Fitting a minibinder to an EthD domain-containing protein

A surface that mixes hydrocarbon with charge poses a problem of compensation. Covering its nonpolar groups releases ordered water, but any polar group buried along with them needs a new partner. The site on this EthD domain-containing protein, from an uncultured Rubrobacteraceae bacterium, was such a surface, made of helices, strands and loops. All structures and outcomes described here were predicted by a model, and none was measured.

Target sequence: MTKAMFTLYRRTDMSGDQFRDYWQNTHALIAVKMPGLKKYVQNHALATEEGEPPIAGIAEVYFDSVETMQDALSSPEGEAAIADLQNFTDAEKTTTVVVDEVEVV

Starting binder, 74 residues: NKSRKERRKEAKSVFRKNKRRFRKLRGRATDEEIEELEELLDEAEELIEEGDYDATERTQIDILGIFLKIRIRQ

Predicted complex (target, then binder):
């Protein structure tokens, strides 16, 4: 199964709670509409004694293939999900990687 | 366990879609991104002609990464 991982950074004009609420309760409803999406995982970074970490979270989107992933990301639903990133993330800092997941245990 | 014929067909399909996607995204890309995408698309075409579909897939994953960067920025 093919997975893309997005490293997300919080906008400096948003609190950590505002970032987490928007991602979980608003952005997720947009992202899950992507055609062919098999699994969507949000990894919310935990705050520490130093405050909010630089990386606010990691999103994982699962597809059957690289072709299905590219088709989904190019669909109207995929375009909406990507465009929505600007509403809660520092989009210029977002990084992506396409991976083949190996579950060891 | 796809046949080579099936792999070639899939590689060509992805290639044609990526050429179309590049055309649509070109106006949002930097000069450096345009040059990189042109080189990667040329490389993918050559690899398809050579029948190296594993290398083709790796090249087309690189193209996807650049498309995502462009779309996310804007």
């Amino acid at each position: 199964m093919t997975k893309a991982m997005f490293t997300l950074y919080r906008r400096t004009d948003m609190s950590g709670d505002q970032f987490r609420d928007y991602w979980q309760n608003t952005h997720a409803l947009i992202a899950v509409k992507m055609p062919g999406l098999k699994k969507y995982v949000q990894n919310h970074a935990l705050a520490t004694e130093e405050g909010e970490p630089p990386i606010a979270g990691i999103a994982e989107v699962y597809f059957d293939s690289v072709e299905t992933m590219q088709d989904a990301l190019s669909s109207p639903e995929g375009e909406a999900a990507i465009a929505d990133l600007q509403n809660f993330t520092d989009a210029e800092k977002t990084t992506t990687v396409v991976v083949d997941e190996v579950e060891v245990v | 366990n796809k046949s080579r014929k099936e792999r070639r067909k899939e590689a060509k399909s992805v290639f044609r879609k990526n050429k179309r996607r590049f055309r649509k995204l070109r106006g949002r890309a930097t000069d450096e991104e345009i040059e990189e995408l042109e080189e990667l698309l040329d490389e993918a075409e050559e690899l398809i002609e050579e029948g190296d579909y594993d290398a083709t897939e790796r090249t087309q994953i690189d193209i996807l990464g650049i498309f995502l960067k462009i779309r996310i920025r804007q």

The binder used two helices. From the first, V14, K17 and R21 met the target's E67, Q70, D71 and S74. From the third, I61, L64, L68, R71 and I72 lay across a stretch of target running from V66 and V98, past F6, L73 and T96, to I82, L85, A91 and T94. A script chose the mutations, all in the binder. Each mutant was made from, and compared with, the working design, meaning the best one so far.

With R73L+Q74E, computed binding went down. The new leucine rested against the target's E92, a poor match for hydrocarbon, and the glutamate lacked the backbone hydrogen bond that binder Q74 had made to target Q86. Binder R71 also let go of target S74. The lost polar contacts may have outweighed the added packing, and the mutant was discarded.

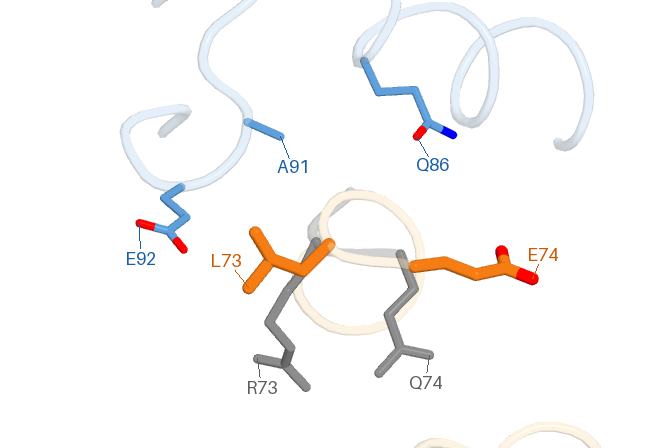
R73L+Q74E near target Q86, A91 and E92, with old side chains in gray, new ones in orange and target residues in blue. Here and below, any dashes link polar atoms that lie close in one sampled model; the discussion ignores those that don't recur across predictions.

I61S+L68I+R73Y was strongly disfavored by the calculation, which could no longer place the binder reliably. Binder I61 had covered target V66 and V98, and binder L68 had covered target F6, L73 and T96. Shrinking one nonpolar side chain to a polar one while reshaping another plausibly undermined the interface, but there were no dependable new contacts to examine.

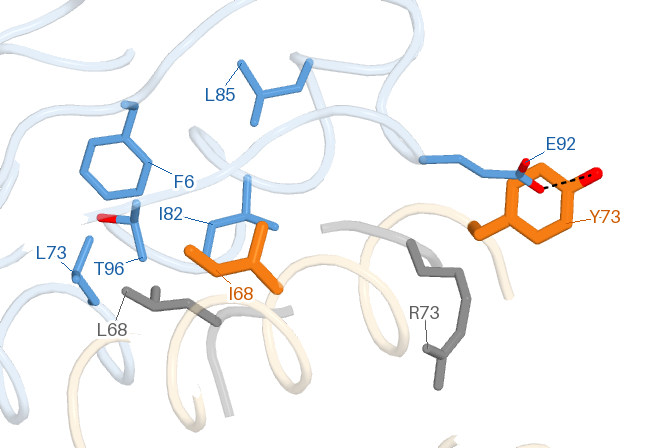
L68I+R73Y with target F6, L73, I82, L85, E92 and T96.

V14T+D62R+G65P left computed binding about level and was not retained. Threonine drew back from target E67, proline reached target V98 where glycine had only grazed target T96, and position 62 stayed clear of the interface. Binder R21 and R71 lost their hydrogen bonds to target S74. Gains and losses may have canceled, although proline usually strains a helix.

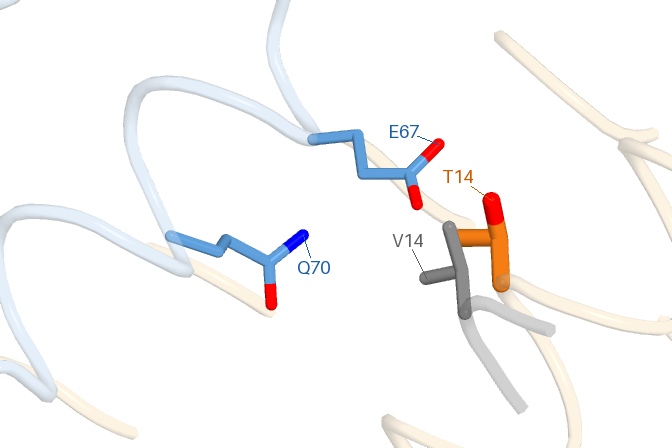
V14T beside target E67 and Q70.

R21I+E38K was more likely to bind, by the model, and became the working design. Arginine had formed hydrogen bonds to target Q70 and S74 and a salt bridge with target D71, whereas isoleucine merely leaned on Q70. Position 38 was away from the target before and after. The contacts did not explain the gain, though they suggested that the arginine's polar network was dispensable.

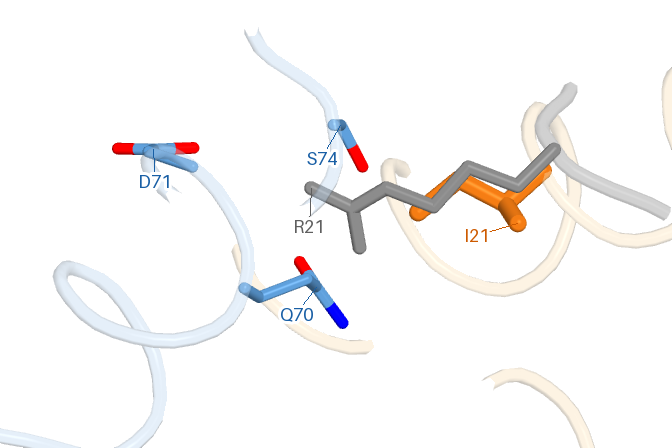
R21I with target Q70, D71 and S74.

Computed binding rose with N18Q+G65L, and both mutations were carried forward. Glutamine preserved the asparagine's hydrogen bond to target Q70. Leucine covered T96 and V98 on the target's strand, which glycine had left largely bare, and binder L68 now reached target I82. Filling that space with a good helix former seemed the likelier cause, although the mutations were not separated.

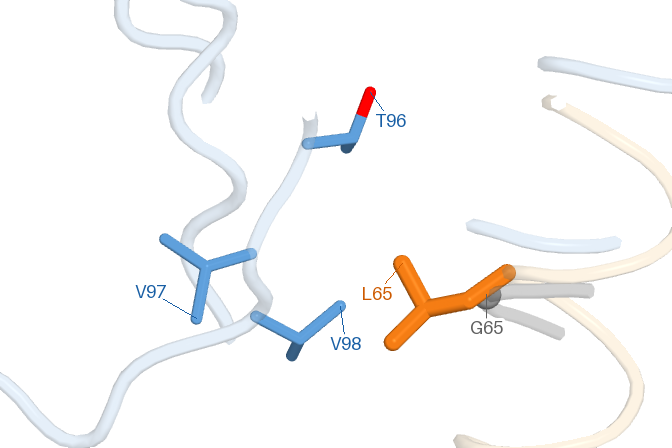
G65L against target T96, V97 and V98.

S13H+Q18H+L68I was far less likely to bind, by the model. The histidines kept the hydrogen bonds to target E67 and Q70 and even added packing. Isoleucine at 68, however, fell short of target I82, and binder R71 lost its hydrogen bond to the backbone of target L73. L68I had now appeared in two steep declines, which suggested, without isolating it, that branching next to the backbone suited this spot poorly.

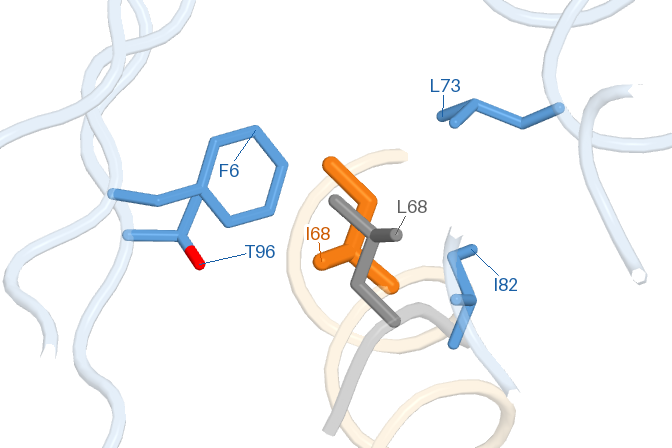
L68I among target F6, L73, I82 and T96.

The calculation disfavored Q18N+Q74L. Asparagine still donated or accepted a hydrogen bond at target Q70, and the terminal leucine, like the glutamine before it, only brushed target Q86. The losses lay elsewhere: binder L68 parted from target I82, binder I72 from target L85, and binder R71 from the backbone of target L73. The end of the third helix had apparently loosened.

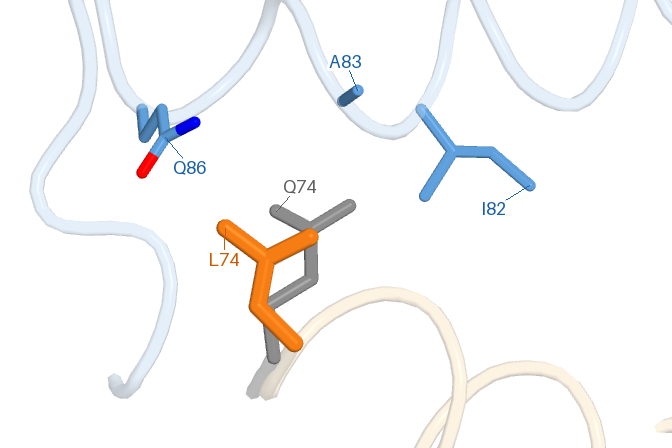
Q74L near target I82, A83 and Q86.

L64F raised computed binding and entered the working design. Leucine had touched target M69 and Q70. Phenylalanine kept both and extended to target L73 and V98, bridging the target's helix and strand. Since this was the only mutation, the gain belonged to it, probably because the broad ring filled a nonpolar hollow that leucine had only partly occupied.

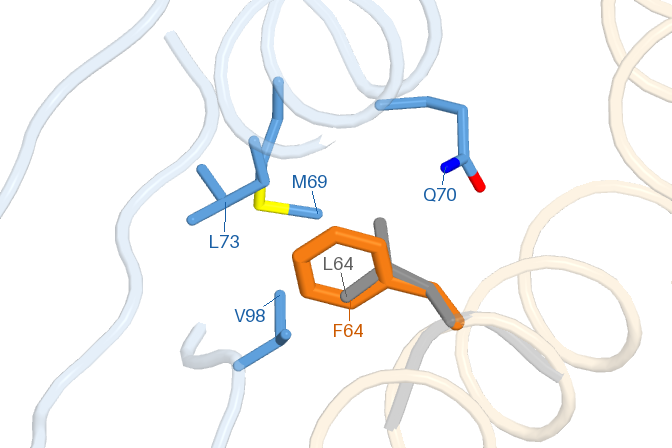
L64F with target M69, Q70, L73 and V98.

With K17G+F64H, computed binding fell sharply. Glycine gave up the lysine's salt bridges to target E67 and D71, and binder Q18 lost its hydrogen bond to target Q70. Histidine formed its own bond to Q70 but no longer reached target L73 or V98. A smaller, polar ring seemed a poor substitute for phenylalanine, though the missing charge and a more flexible first helix could also have been responsible.

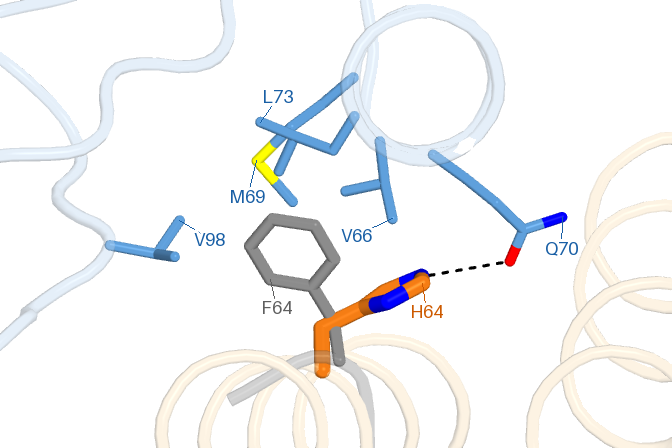
F64H with target V66, M69, Q70, L73 and V98.

I61W+F64T was less likely to bind, by the model. Tryptophan retained the isoleucine's contacts with target V66 and V98 and spread onto target T2, S65 and M69. Threonine traded all the phenylalanine's packing for a hydrogen bond to target Q70. Extra bulk a turn away apparently did not make up for emptying the hollow.

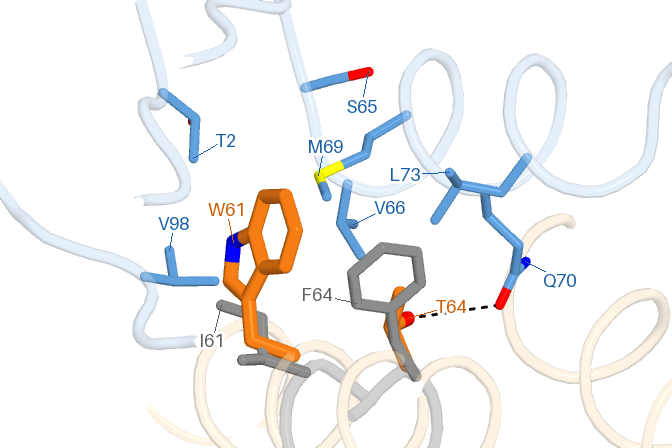
I61W+F64T with target T2, S65, V66, M69, Q70, L73 and V98.

The calculation heavily disfavored E57W+I61A. Tryptophan lay against target V66, as glutamate had, without finding another partner. Alanine still touched target V98 but lost V66. As with the earlier serine, a small residue at 61 accompanied a large decline, consistent with a need for enough hydrocarbon to span both valines.

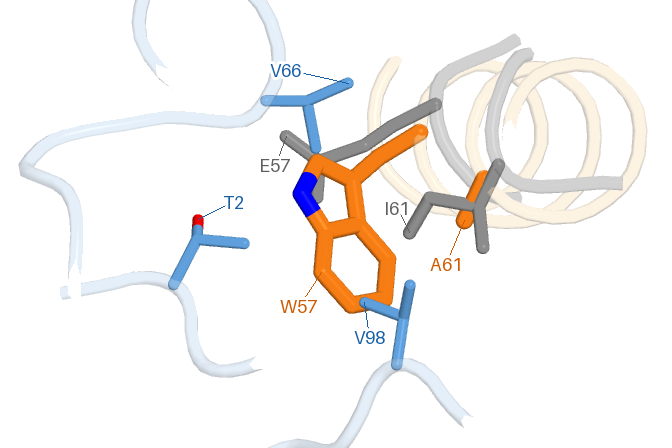
E57W+I61A near target T2, V66 and V98.

I21L+I72M made little difference to computed binding, so the working design stood. Leucine slipped off target Q70 and only skimmed target S74. Methionine kept target L85 and T94 while exchanging target A91 for F6, and binder L65 lost target V98. In this setting a flexible nonpolar chain seemed an adequate replacement at 72.

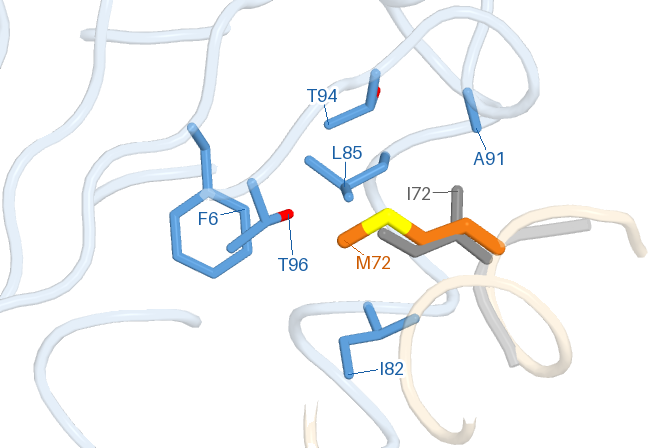
I72M with target F6, I82, L85, A91, T94 and T96.

V14S+K17R+I72Y sent computed binding steeply down. Tyrosine made plentiful contacts, packing against target F6, I82, L85 and T94 and forming hydrogen bonds to target T96 and, through the backbone, Q86. In the first helix, however, serine left target E67, arginine kept only the salt bridge to target D71, and binder S13 lost its bond to E67. The release of E67 may have been costly, or the large ring may have shifted the binder.

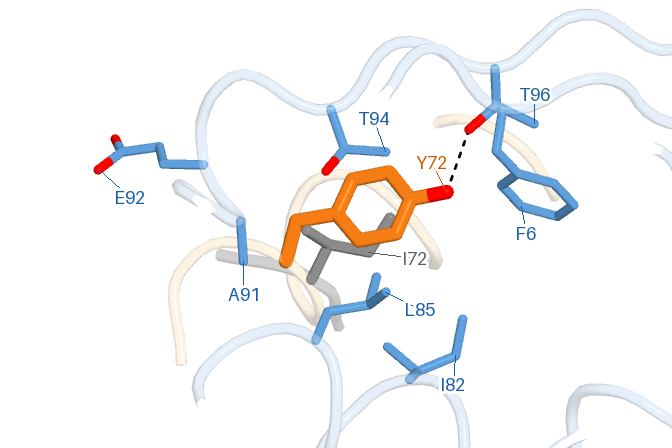
I72Y with target F6, I82, L85, A91, E92, T94 and T96.

V14I+I21Q+T56A was favored by the calculation and became the working design. Isoleucine at 14 kept the valine's contact with target E67 and also reached target V66. Glutamine at 21 sat only lightly by target Q70 and S74, position 56 remained off the interface, and binder R71 gained a salt bridge to target E79. Better coverage of V66 was one plausible cause, as were the new ion pair and alanine's preference for helices.

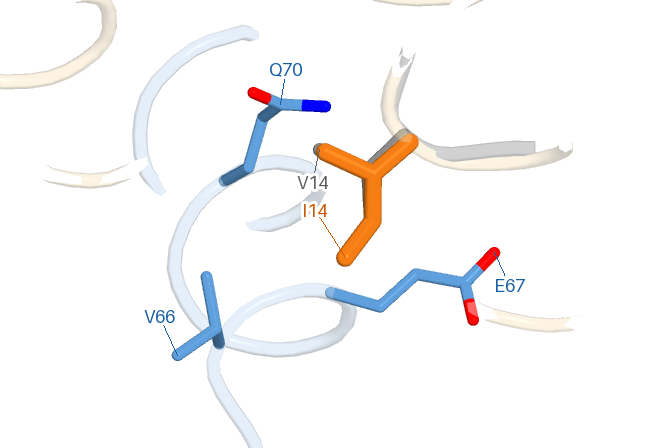
V14I against target V66, E67 and Q70.

Computed binding dropped with E57D+Q74M. Aspartate, one methylene shorter than glutamate, no longer reached target V66, and position 74 had no lasting contact in either form. Binder I61 also lost target V66, and binder L65 lost target V98. The glutamate's carbon chain, or its greater comfort in a helix, may have helped seat this region.

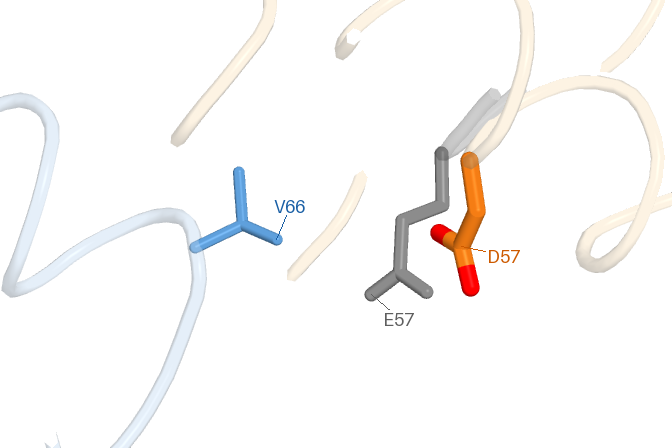
E57D beside target V66.

By the model, I14K+I72M was much less likely to bind. Lysine abandoned the isoleucine's packing against target V66 and E67 and formed no salt bridge in return, while binder S13 and Q18 lost their hydrogen bonds to target E67 and Q70. Methionine again swapped target A91 for F6. Because I72M had been tolerated in an earlier background, suspicion fell mainly on the lysine.

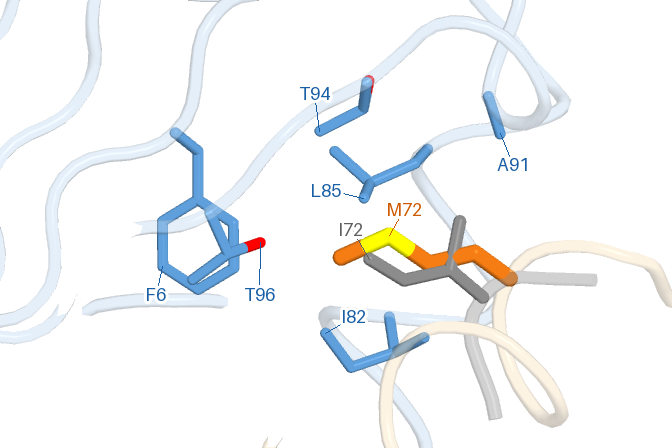
I72M among target F6, I82, L85, A91, T94 and T96.

I14K+F64V+Q74N was also strongly disfavored by the calculation. Lysine touched target E67 but not V66. Valine at 64 scarcely met target M69 and Q70 and missed L73 and V98 altogether, while the terminal asparagine only grazed target Q86. Binder L68 lost target I82 as well. Giving up nonpolar cover on both helices at once probably accounted for the decline.

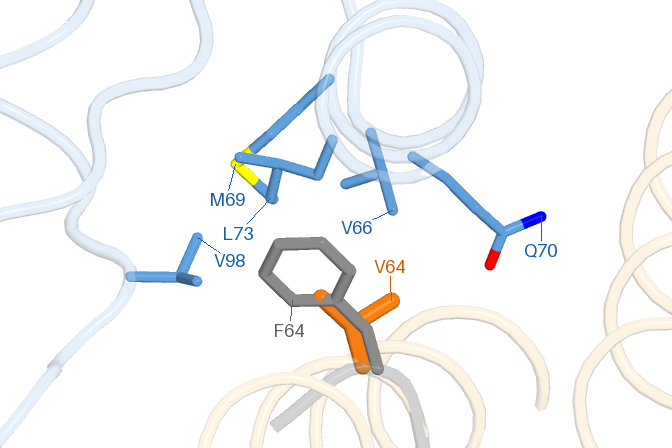
F64V with target V66, M69, Q70, L73 and V98.

K24R left computed binding essentially unchanged and was not kept. Neither side chain held a contact with the target, so exchanging one exposed positive charge for another had little to act on.

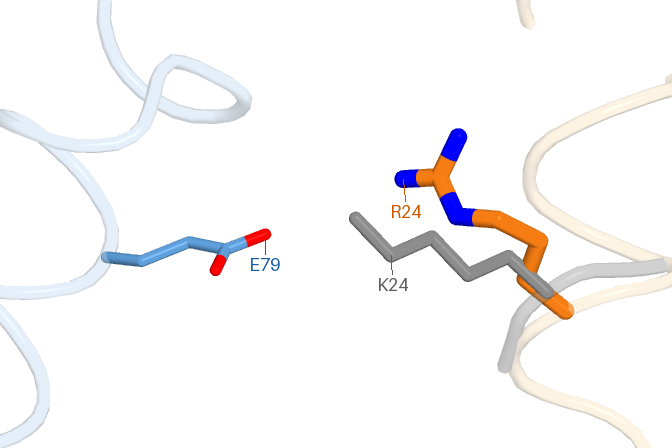
K24R with target E79.

E57F+I72V lowered computed binding greatly. Phenylalanine touched target V66, as glutamate had, and valine kept target A91 and T94 but could not reach I82. Binder I14, L65 and L68 lost their contacts with target V66, V98 and I82, respectively. A short residue at one end of the interface and a bulky one at the other may have disturbed the fit along its length.

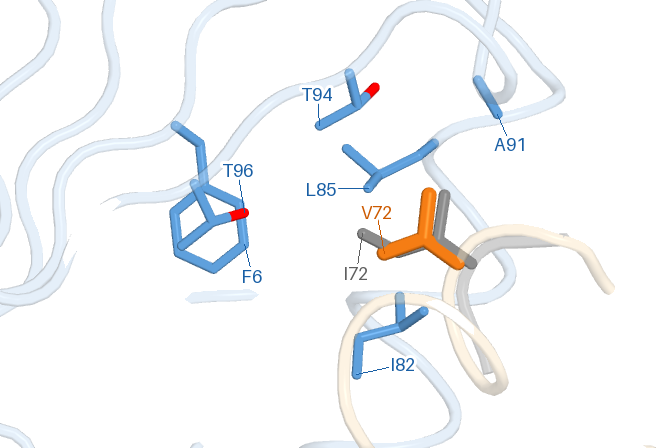
I72V with target F6, I82, L85, A91, T94 and T96.

The best design overall was therefore the one completed by V14I+I21Q+T56A. Relative to the start it carried V14I+N18Q+R21Q+E38K+T56A+L64F+G65L. It was far more likely to bind, by the model, and its interface was predicted with confidence.

Final binder: NKSRKERRKEAKSIFRKQKRQFRKLRGRATDEEIEELKELLDEAEELIEEGDYDAAERTQIDIFLIFLKIRIRQ

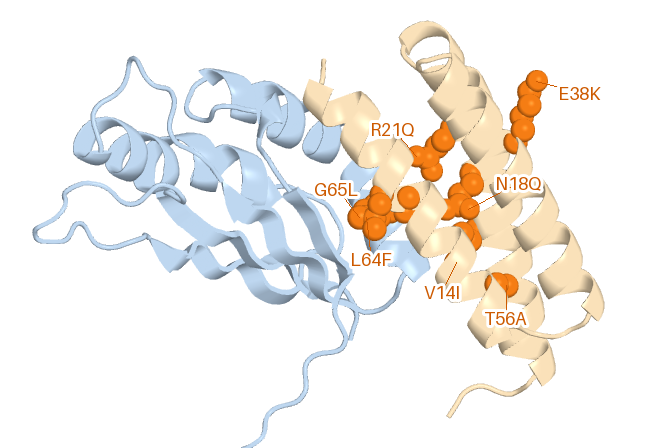
The whole final complex, with the target in pale blue, the binder in pale orange and side chains that differ from the start as orange spheres.

For this target, the predictions favored a continuous nonpolar ridge on the binder's third helix. I61 spanned target V66 and V98; F64 filled the space among target M69, Q70, L73 and V98; L65 covered target T96 and V98; L68 met target F6, I82 and T96; and I72 lay against target I82, A91 and T94. They also favored isoleucine at 14, over target V66 and E67, and a rim of complementary polar groups: binder S13 to target E67, K17 to target E67 and D71, Q18 to target Q70, and R71 to target E79. Binder E57 added cover on target V66, and position 21 did not need a charge.

The features to avoid, by the same predictions, were small or polar residues at 61 and 64, isoleucine at 68, lysine or serine at 14, loss of the lysine at 17, valine or tyrosine at 72, and aspartate or an aromatic ring at 57. Replacing the terminal glutamine never appeared in a favored mutant either. These cautions came from combined mutations and were less certain than the benefit of phenylalanine at 64. Throughout, well-fitted nonpolar side chains tended to fare better in the calculation than added bulk or an extra hydrogen bond gained at the expense of packing.